The starting design is a nanobody set against a ComEA family DNA-binding protein from Holdemanella, touching it with all three CDR loops and part of the framework.

Target sequence: MQVEIKGAIQNPGVYTLKRNSSISSLIQMSGGLLENSDTSRISFNYILQDKDVVVIPEKQEVKLISINSATLEELQTLPGIGPAIAQRIMEYRKSNTFQSLEQIQNVKGIGPAMFNKIKDKICL

Starting nanobody: QLQLVESGGGLVQAGGSMRLSCAASGSISGYVMGWHRQAPGKQRELVAAISDENIAYDDSVKGRFTISRDNTKNTVYLQMNSLKVEDTAVYYCARYGDGLFGRYYWGQGTQVTVSS

Numbering runs sequentially along each chain, without an antibody scheme. The binder's Val32 in CDR1 and Asn54 in CDR2 meet a target helix at Met29, while framework Leu46 rests on target Asn11 and Tyr15. CDR3 covers part of that helix and the loop that follows it. All structures and binding effects described here are computed predictions, and none is measured. Each variant is compared with the parent, the best design so far.

## Position 96

Binder Tyr96, in CDR3, rests on target Gly31. What happens on changing tyrosine 96 to lysine?

Predicted affinity is higher, and this variant becomes the parent. Lys96 keeps the Gly31 contact and hydrogen-bonds to target Gln28, as does the backbone of binder Gly99. A long, flexible donor probably reaches that amide more easily than a rigid ring can.

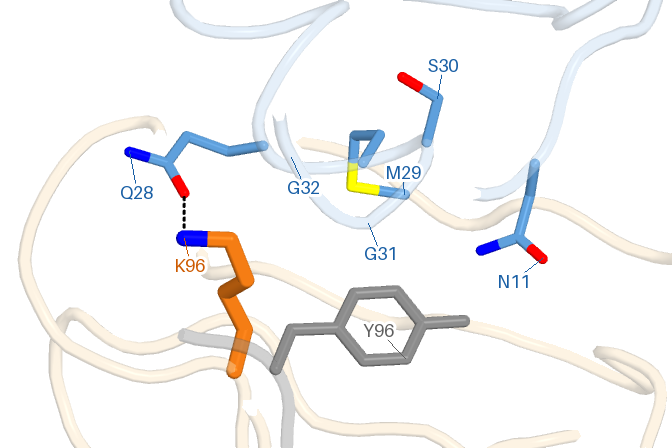
Tyrosine 96 to lysine near target Gln28 and Gly31, with the old side chain gray, the new one orange and target residues blue. Each close-up shows one of several predicted models, with close polar atoms joined by dashes; a bond that most other predictions lack is treated as absent in the text.

## Positions 96 and 100

Binder Lys96 bonds to target Gln28, and binder Leu100 touches target Ser24, Ile27, Leu33 and Phe44. How does lysine 96 to serine fare together with leucine 100 to isoleucine?

The variant ranks worse. Ser96 only grazes Gln28. Ile100 keeps its hydrophobic neighbours, but binder residues 100 and 102 lose their backbone hydrogen bonds with target Leu33. Either edit could be responsible.

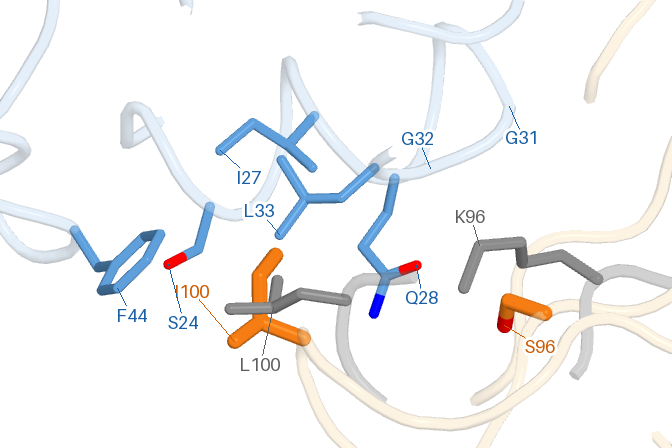
Lysine 96 to serine and leucine 100 to isoleucine, near target Gln28, Leu33 and Phe44.

## Positions 49 and 54

In CDR2, Ala49 just brushes target Met29, while Asn54 touches target Leu17 and Met29 and bonds to the Lys18 backbone. What follows from alanine 49 to tryptophan plus asparagine 54 to leucine?

The pair is predicted to be very damaging, and no reliable bound arrangement emerges. Crowding by the large ring or loss of the hydrogen bond could explain it.

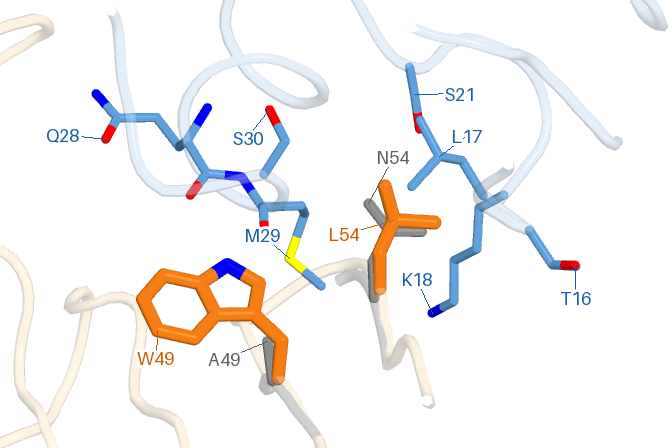
Alanine 49 to tryptophan and asparagine 54 to leucine, overlaid on the parent's pose near target Leu17, Lys18 and Met29.

## Position 96

Binder Lys96 contacts target Gln28 and Gly31. What does lysine 96 to glycine do?

The modelled interaction gets weaker. Gly96 makes no lasting contact, and binder Gly99 also loses its bond to Gln28. The lysine seems to support the neighbouring loop as well as its own bond.

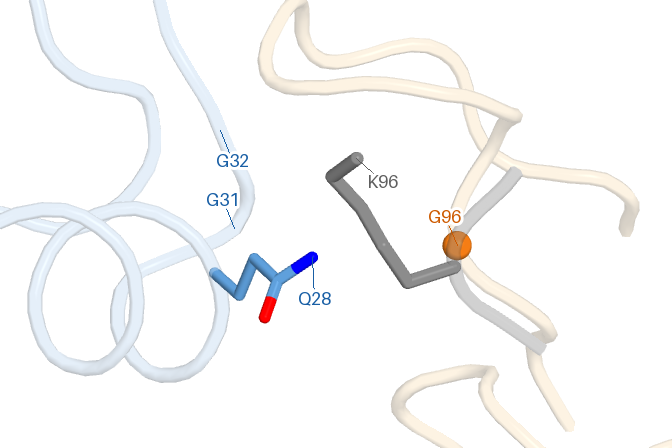
Lysine 96 to glycine, beside target Gln28, Gly31 and Gly32.

## Position 51

Binder Ser51 hardly reaches target Met29. How does serine 51 to methionine compare?

Predicted affinity is lower. Met51 lies against target Ser25, Gln28 and Met29, but binder Val32 loses Met29 and binder Glu53 loses its backbone bond to target Lys18. The added packing apparently displaces more useful contacts.

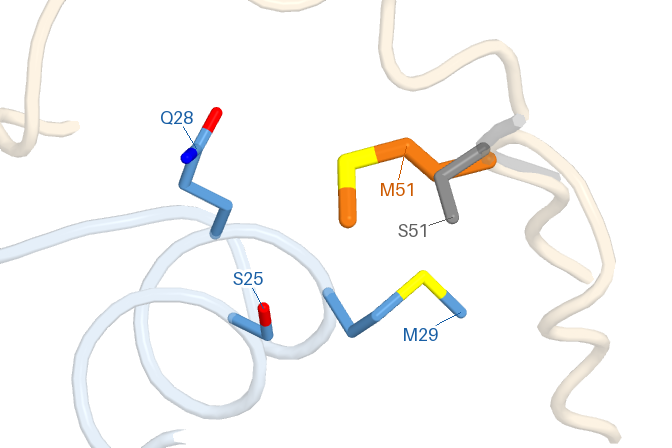
Serine 51 to methionine, beside target Ser25, Gln28 and Met29.

## Positions 53 and 100

Binder Glu53 bonds through its backbone to target Lys18, and binder Leu100 sits among target Ile27, Leu33 and Phe44. What about glutamate 53 to asparagine with leucine 100 to lysine?

This variant ranks far worse and cannot be placed on the target with confidence. A charge in a hydrophobic patch is a plausible cause, though the two edits are not separated.

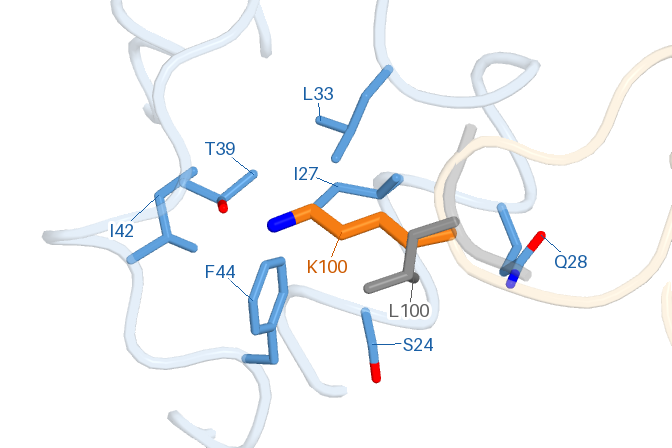
Leucine 100 to lysine, overlaid on the parent's pose near target Ile27, Leu33 and Phe44.

## Position 29

Binder Ser29, in CDR1, has no consistent target contact. What comes of serine 29 to arginine?

The edit is predicted to be advantageous and is carried forward. Arg29 has no consistent contact either, yet the seating changes. Binder Ala49 and Ser51 settle on target Met29, and binder Leu46 on target Ser30. Meanwhile binder Asn54, Ala56 and Leu100 leave target Leu17, Tyr15 and Ser24, respectively. The contacts do not explain how arginine brings this about.

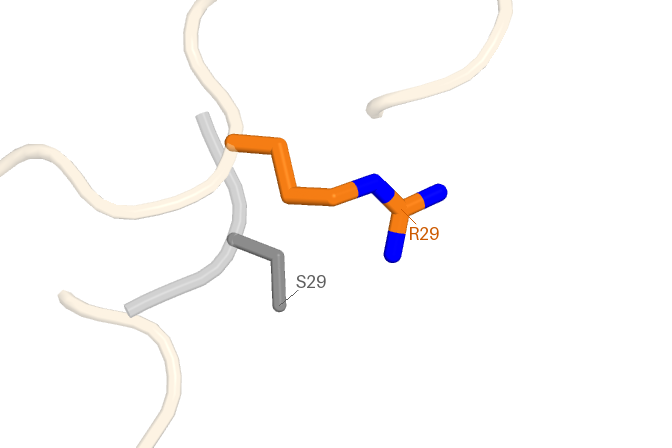
Serine 29 to arginine, with no target residue near enough to draw.

## Position 54

Binder Asn54 now hydrogen-bonds to target Ser21, Ser25 and the Lys18 backbone. Where does asparagine 54 to tyrosine lead?

Predicted affinity is much lower, and the binder's placement becomes uncertain. The compact amide probably fits a polar niche where a bulky ring cannot make the same bonds.

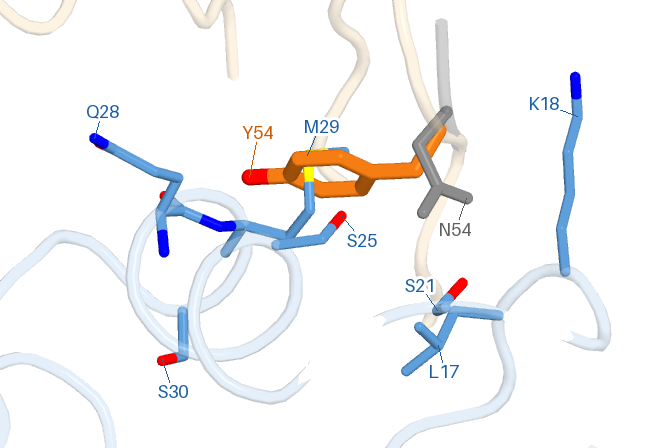
Asparagine 54 to tyrosine, overlaid on the parent's pose near target Lys18, Ser21 and Ser25.

## Position 104

Binder Tyr104 hydrogen-bonds to target Asn11. What is the effect of tyrosine 104 to serine?

The modelled interaction gets much weaker, with no dependable pose. Serine also has a hydroxyl, but presumably lacks the reach and surface that the ring provides.

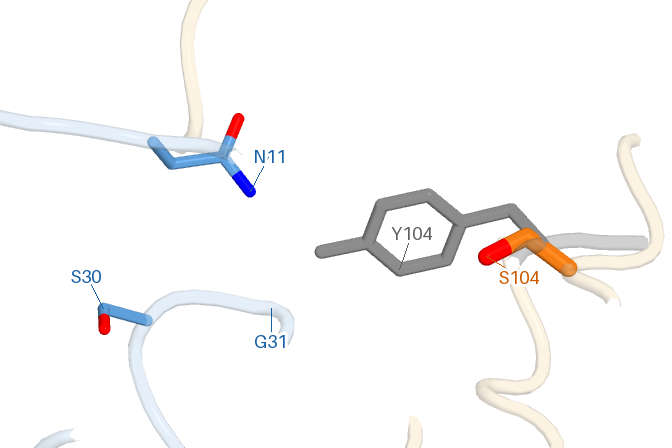
Tyrosine 104 to serine, overlaid on the parent's pose near target Asn11, Ser30 and Gly31.

## Position 104 again

Starting from the same bond to target Asn11, how does tyrosine 104 to arginine perform?

It ranks far worse. Arg104 still bonds to Asn11, but the binder slips back to its earlier seating, losing the Met29 and Ser30 contacts that came with Arg29. This suggests that tyrosine's shape or neutrality matters beyond the hydrogen bond.

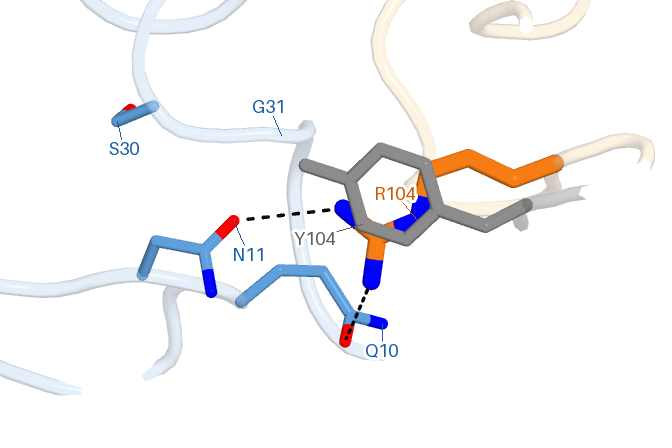
Tyrosine 104 to arginine, beside target Gln10, Asn11 and Gly31.

## Position 49

Binder Ala49 lies against target Met29. What results from alanine 49 to valine?

The edit is predicted to be strongly damaging. Val49 scarcely meets Met29, binder Val32 loses it, and binder Leu46 leaves target Tyr15 and Ser30. The branched side chain likely props apart closely fitted surfaces.

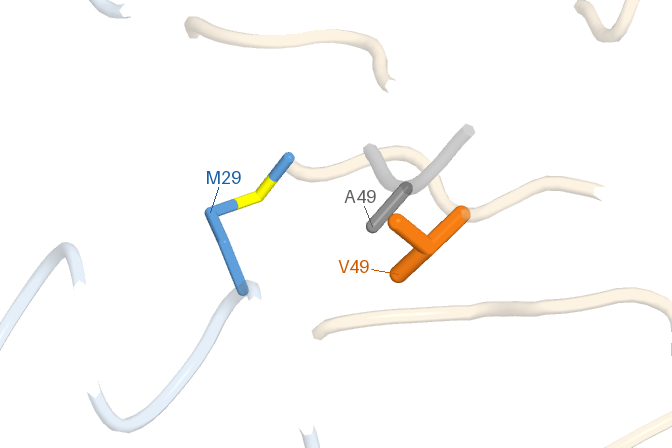
Alanine 49 to valine, beside target Met29.

## Positions 96 and 103

Binder Lys96 bonds to target Gln28, whereas binder Arg103 only skims target Gly31. How do lysine 96 to alanine and arginine 103 to serine play out?

Predicted affinity is far lower. Neither new residue holds a contact, and binder Ala49 comes away from target Met29. Losing the lysine's bond fits the glycine result, though the edit at 103 may contribute.

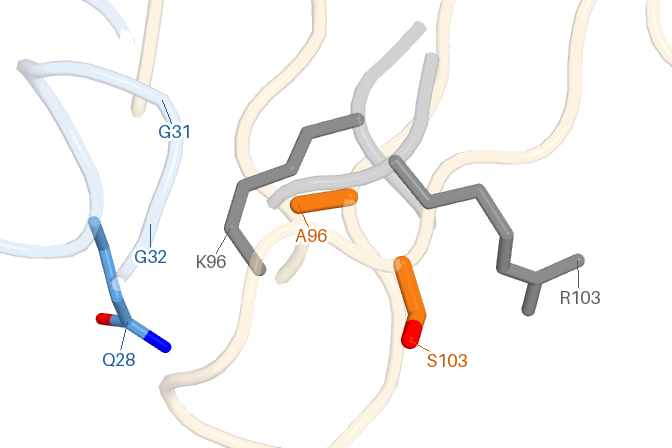
Lysine 96 to alanine and arginine 103 to serine, near target Gln28, Gly31 and Gly32.

## Position 96

Binder Lys96 engages target Gln28 and Gly31. With Arg29 present, what does returning lysine 96 to tyrosine do?

The variant ranks far worse. Tyr96 touches Gly31 but makes no bond to Gln28, and the earlier seating returns. Size alone appears to be no substitute for a well-placed donor.

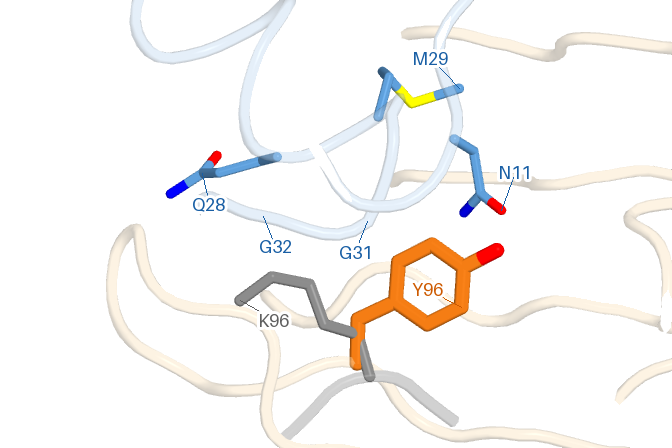
Lysine 96 to tyrosine, near target Gln28, Met29 and Gly31.

## Positions 58 and 102

Binder Asp58 rests on target Tyr15, and binder Gly102 pairs backbone to backbone with target Leu33. What happens with aspartate 58 to glycine and glycine 102 to glutamate?

The modelled interaction gets far weaker. Glu102 keeps the backbone bond and touches target Gln10, Gly32, Leu33 and Leu34, but binder Gly58 and Leu46 both lack contact with Tyr15. Uncovering that ring or introducing the glutamate could each be costly.

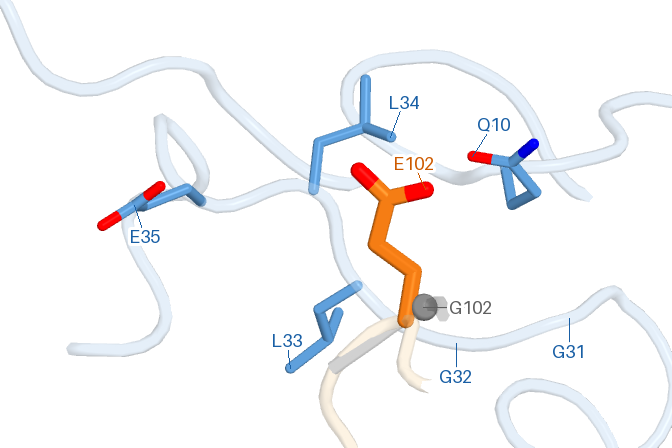
Glycine 102 to glutamate, near target Gln10, Gly32, Leu33 and Leu34.

## Position 49

The methyl of binder Ala49 meets target Met29. How does alanine 49 to threonine turn out?

Predicted affinity is much lower. Thr49 touches Met29 and bonds to its backbone, yet binder Val32 and Ser51 both lose that residue. As with valine, extra bulk seems to spoil the surrounding fit.

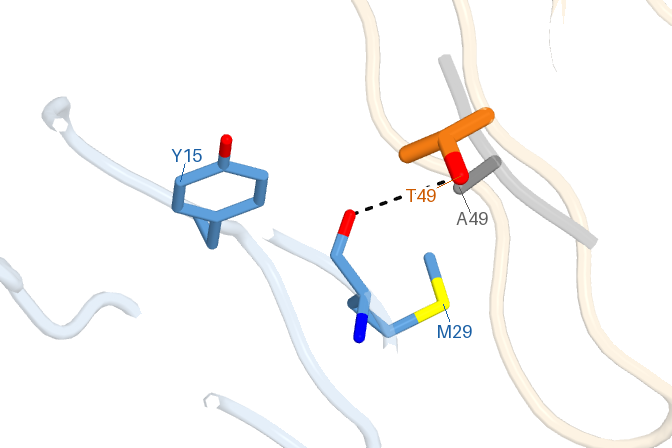
Alanine 49 to threonine, beside target Tyr15 and Met29.

## Positions 100 and 103

Binder Leu100 now touches target Leu33 and Phe44, and binder Arg103 grazes target Gly31. What do leucine 100 to tryptophan and arginine 103 to asparagine bring?

The variant ranks better and becomes the parent. Trp100 spans target Ser24, Ile27, Gln28 and Phe44 and keeps the backbone bond with Leu33, while Asn103 stays marginal. Broader coverage by the ring is the likelier explanation, but neither edit is tested alone.

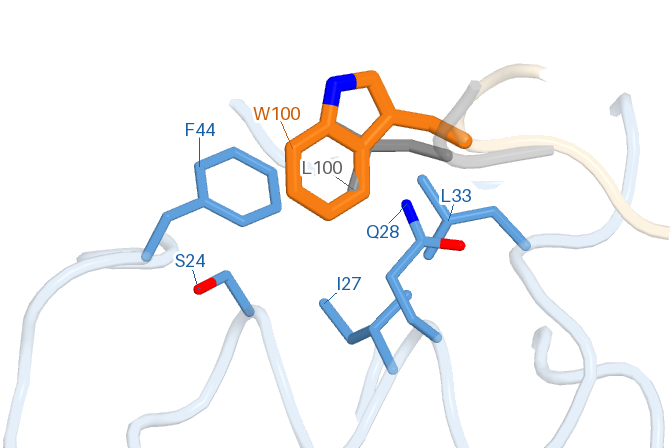
Leucine 100 to tryptophan, among target Ser24, Ile27, Gln28, Leu33 and Phe44.

## Positions 96 and 100

Binder Lys96 bonds to target Gln28, which binder Trp100 also touches, along with Ser24, Ile27 and Phe44. What follows from lysine 96 to tyrosine with tryptophan 100 to leucine?

Together they are predicted to be very damaging. Tyr96 keeps Gly31 and Leu100 keeps much of its patch, but neither reaches Gln28. The earlier single reversion suggests that position 96 could account for much of the loss.

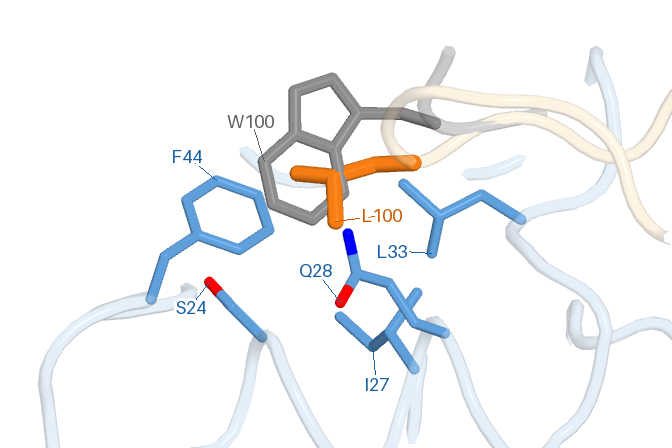
Tryptophan 100 to leucine, near target Ile27, Gln28 and Phe44.

## What the target asks of a binder

The best design carries serine 29 to arginine, tyrosine 96 to lysine, leucine 100 to tryptophan and arginine 103 to asparagine. It ranks far better than the start, and its interface is predicted with confidence.

Final nanobody: QLQLVESGGGLVQAGGSMRLSCAASGSIRGYVMGWHRQAPGKQRELVAAISDENIAYDDSVKGRFTISRDNTKNTVYLQMNSLKVEDTAVYYCARKGDGWFGNYYWGQGTQVTVSS

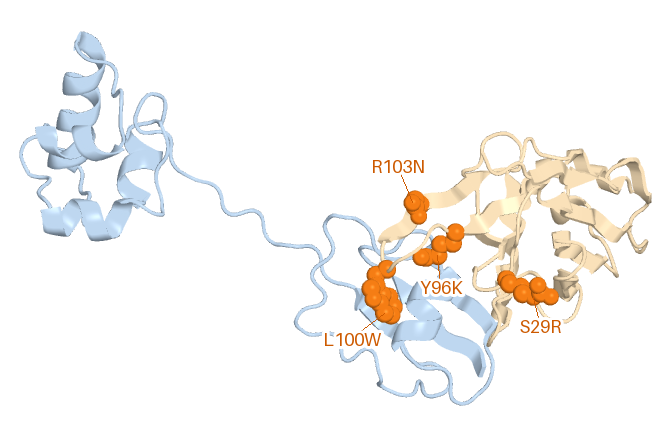
The final complex, with the target pale blue, the binder pale orange and side chains that differ from the start as orange spheres.

In CDR3, the predictions favor a long hydrogen-bond donor, lysine, at 96 to reach target Gln28. They favor a large hydrophobic side chain at 100 over target Ile27 and Phe44, with tryptophan doing best in the company of Asn103. Binder residues 100 and 102 hold target Leu33 through backbone bonds, and tyrosine is preferred at 104 beside target Asn11.

In CDR2, they favor compact residues: Ala49 and Ser51 against target Met29, and Asn54 bonding to target Lys18, Ser21 and Ser25. Binder Leu46 and Asp58 cover target Tyr15, while binder Tyr57 and Asp59, never varied, pair with the backbone of that strand. Binder Arg29 appears to help indirectly.

The predictions argue against added bulk at 49, 51 or 54, against replacing Lys96 or Tyr104 and, less certainly, against a charge at 100. Around target Met29 especially, they favor preserving the existing close fit over adding a contact that disturbs it.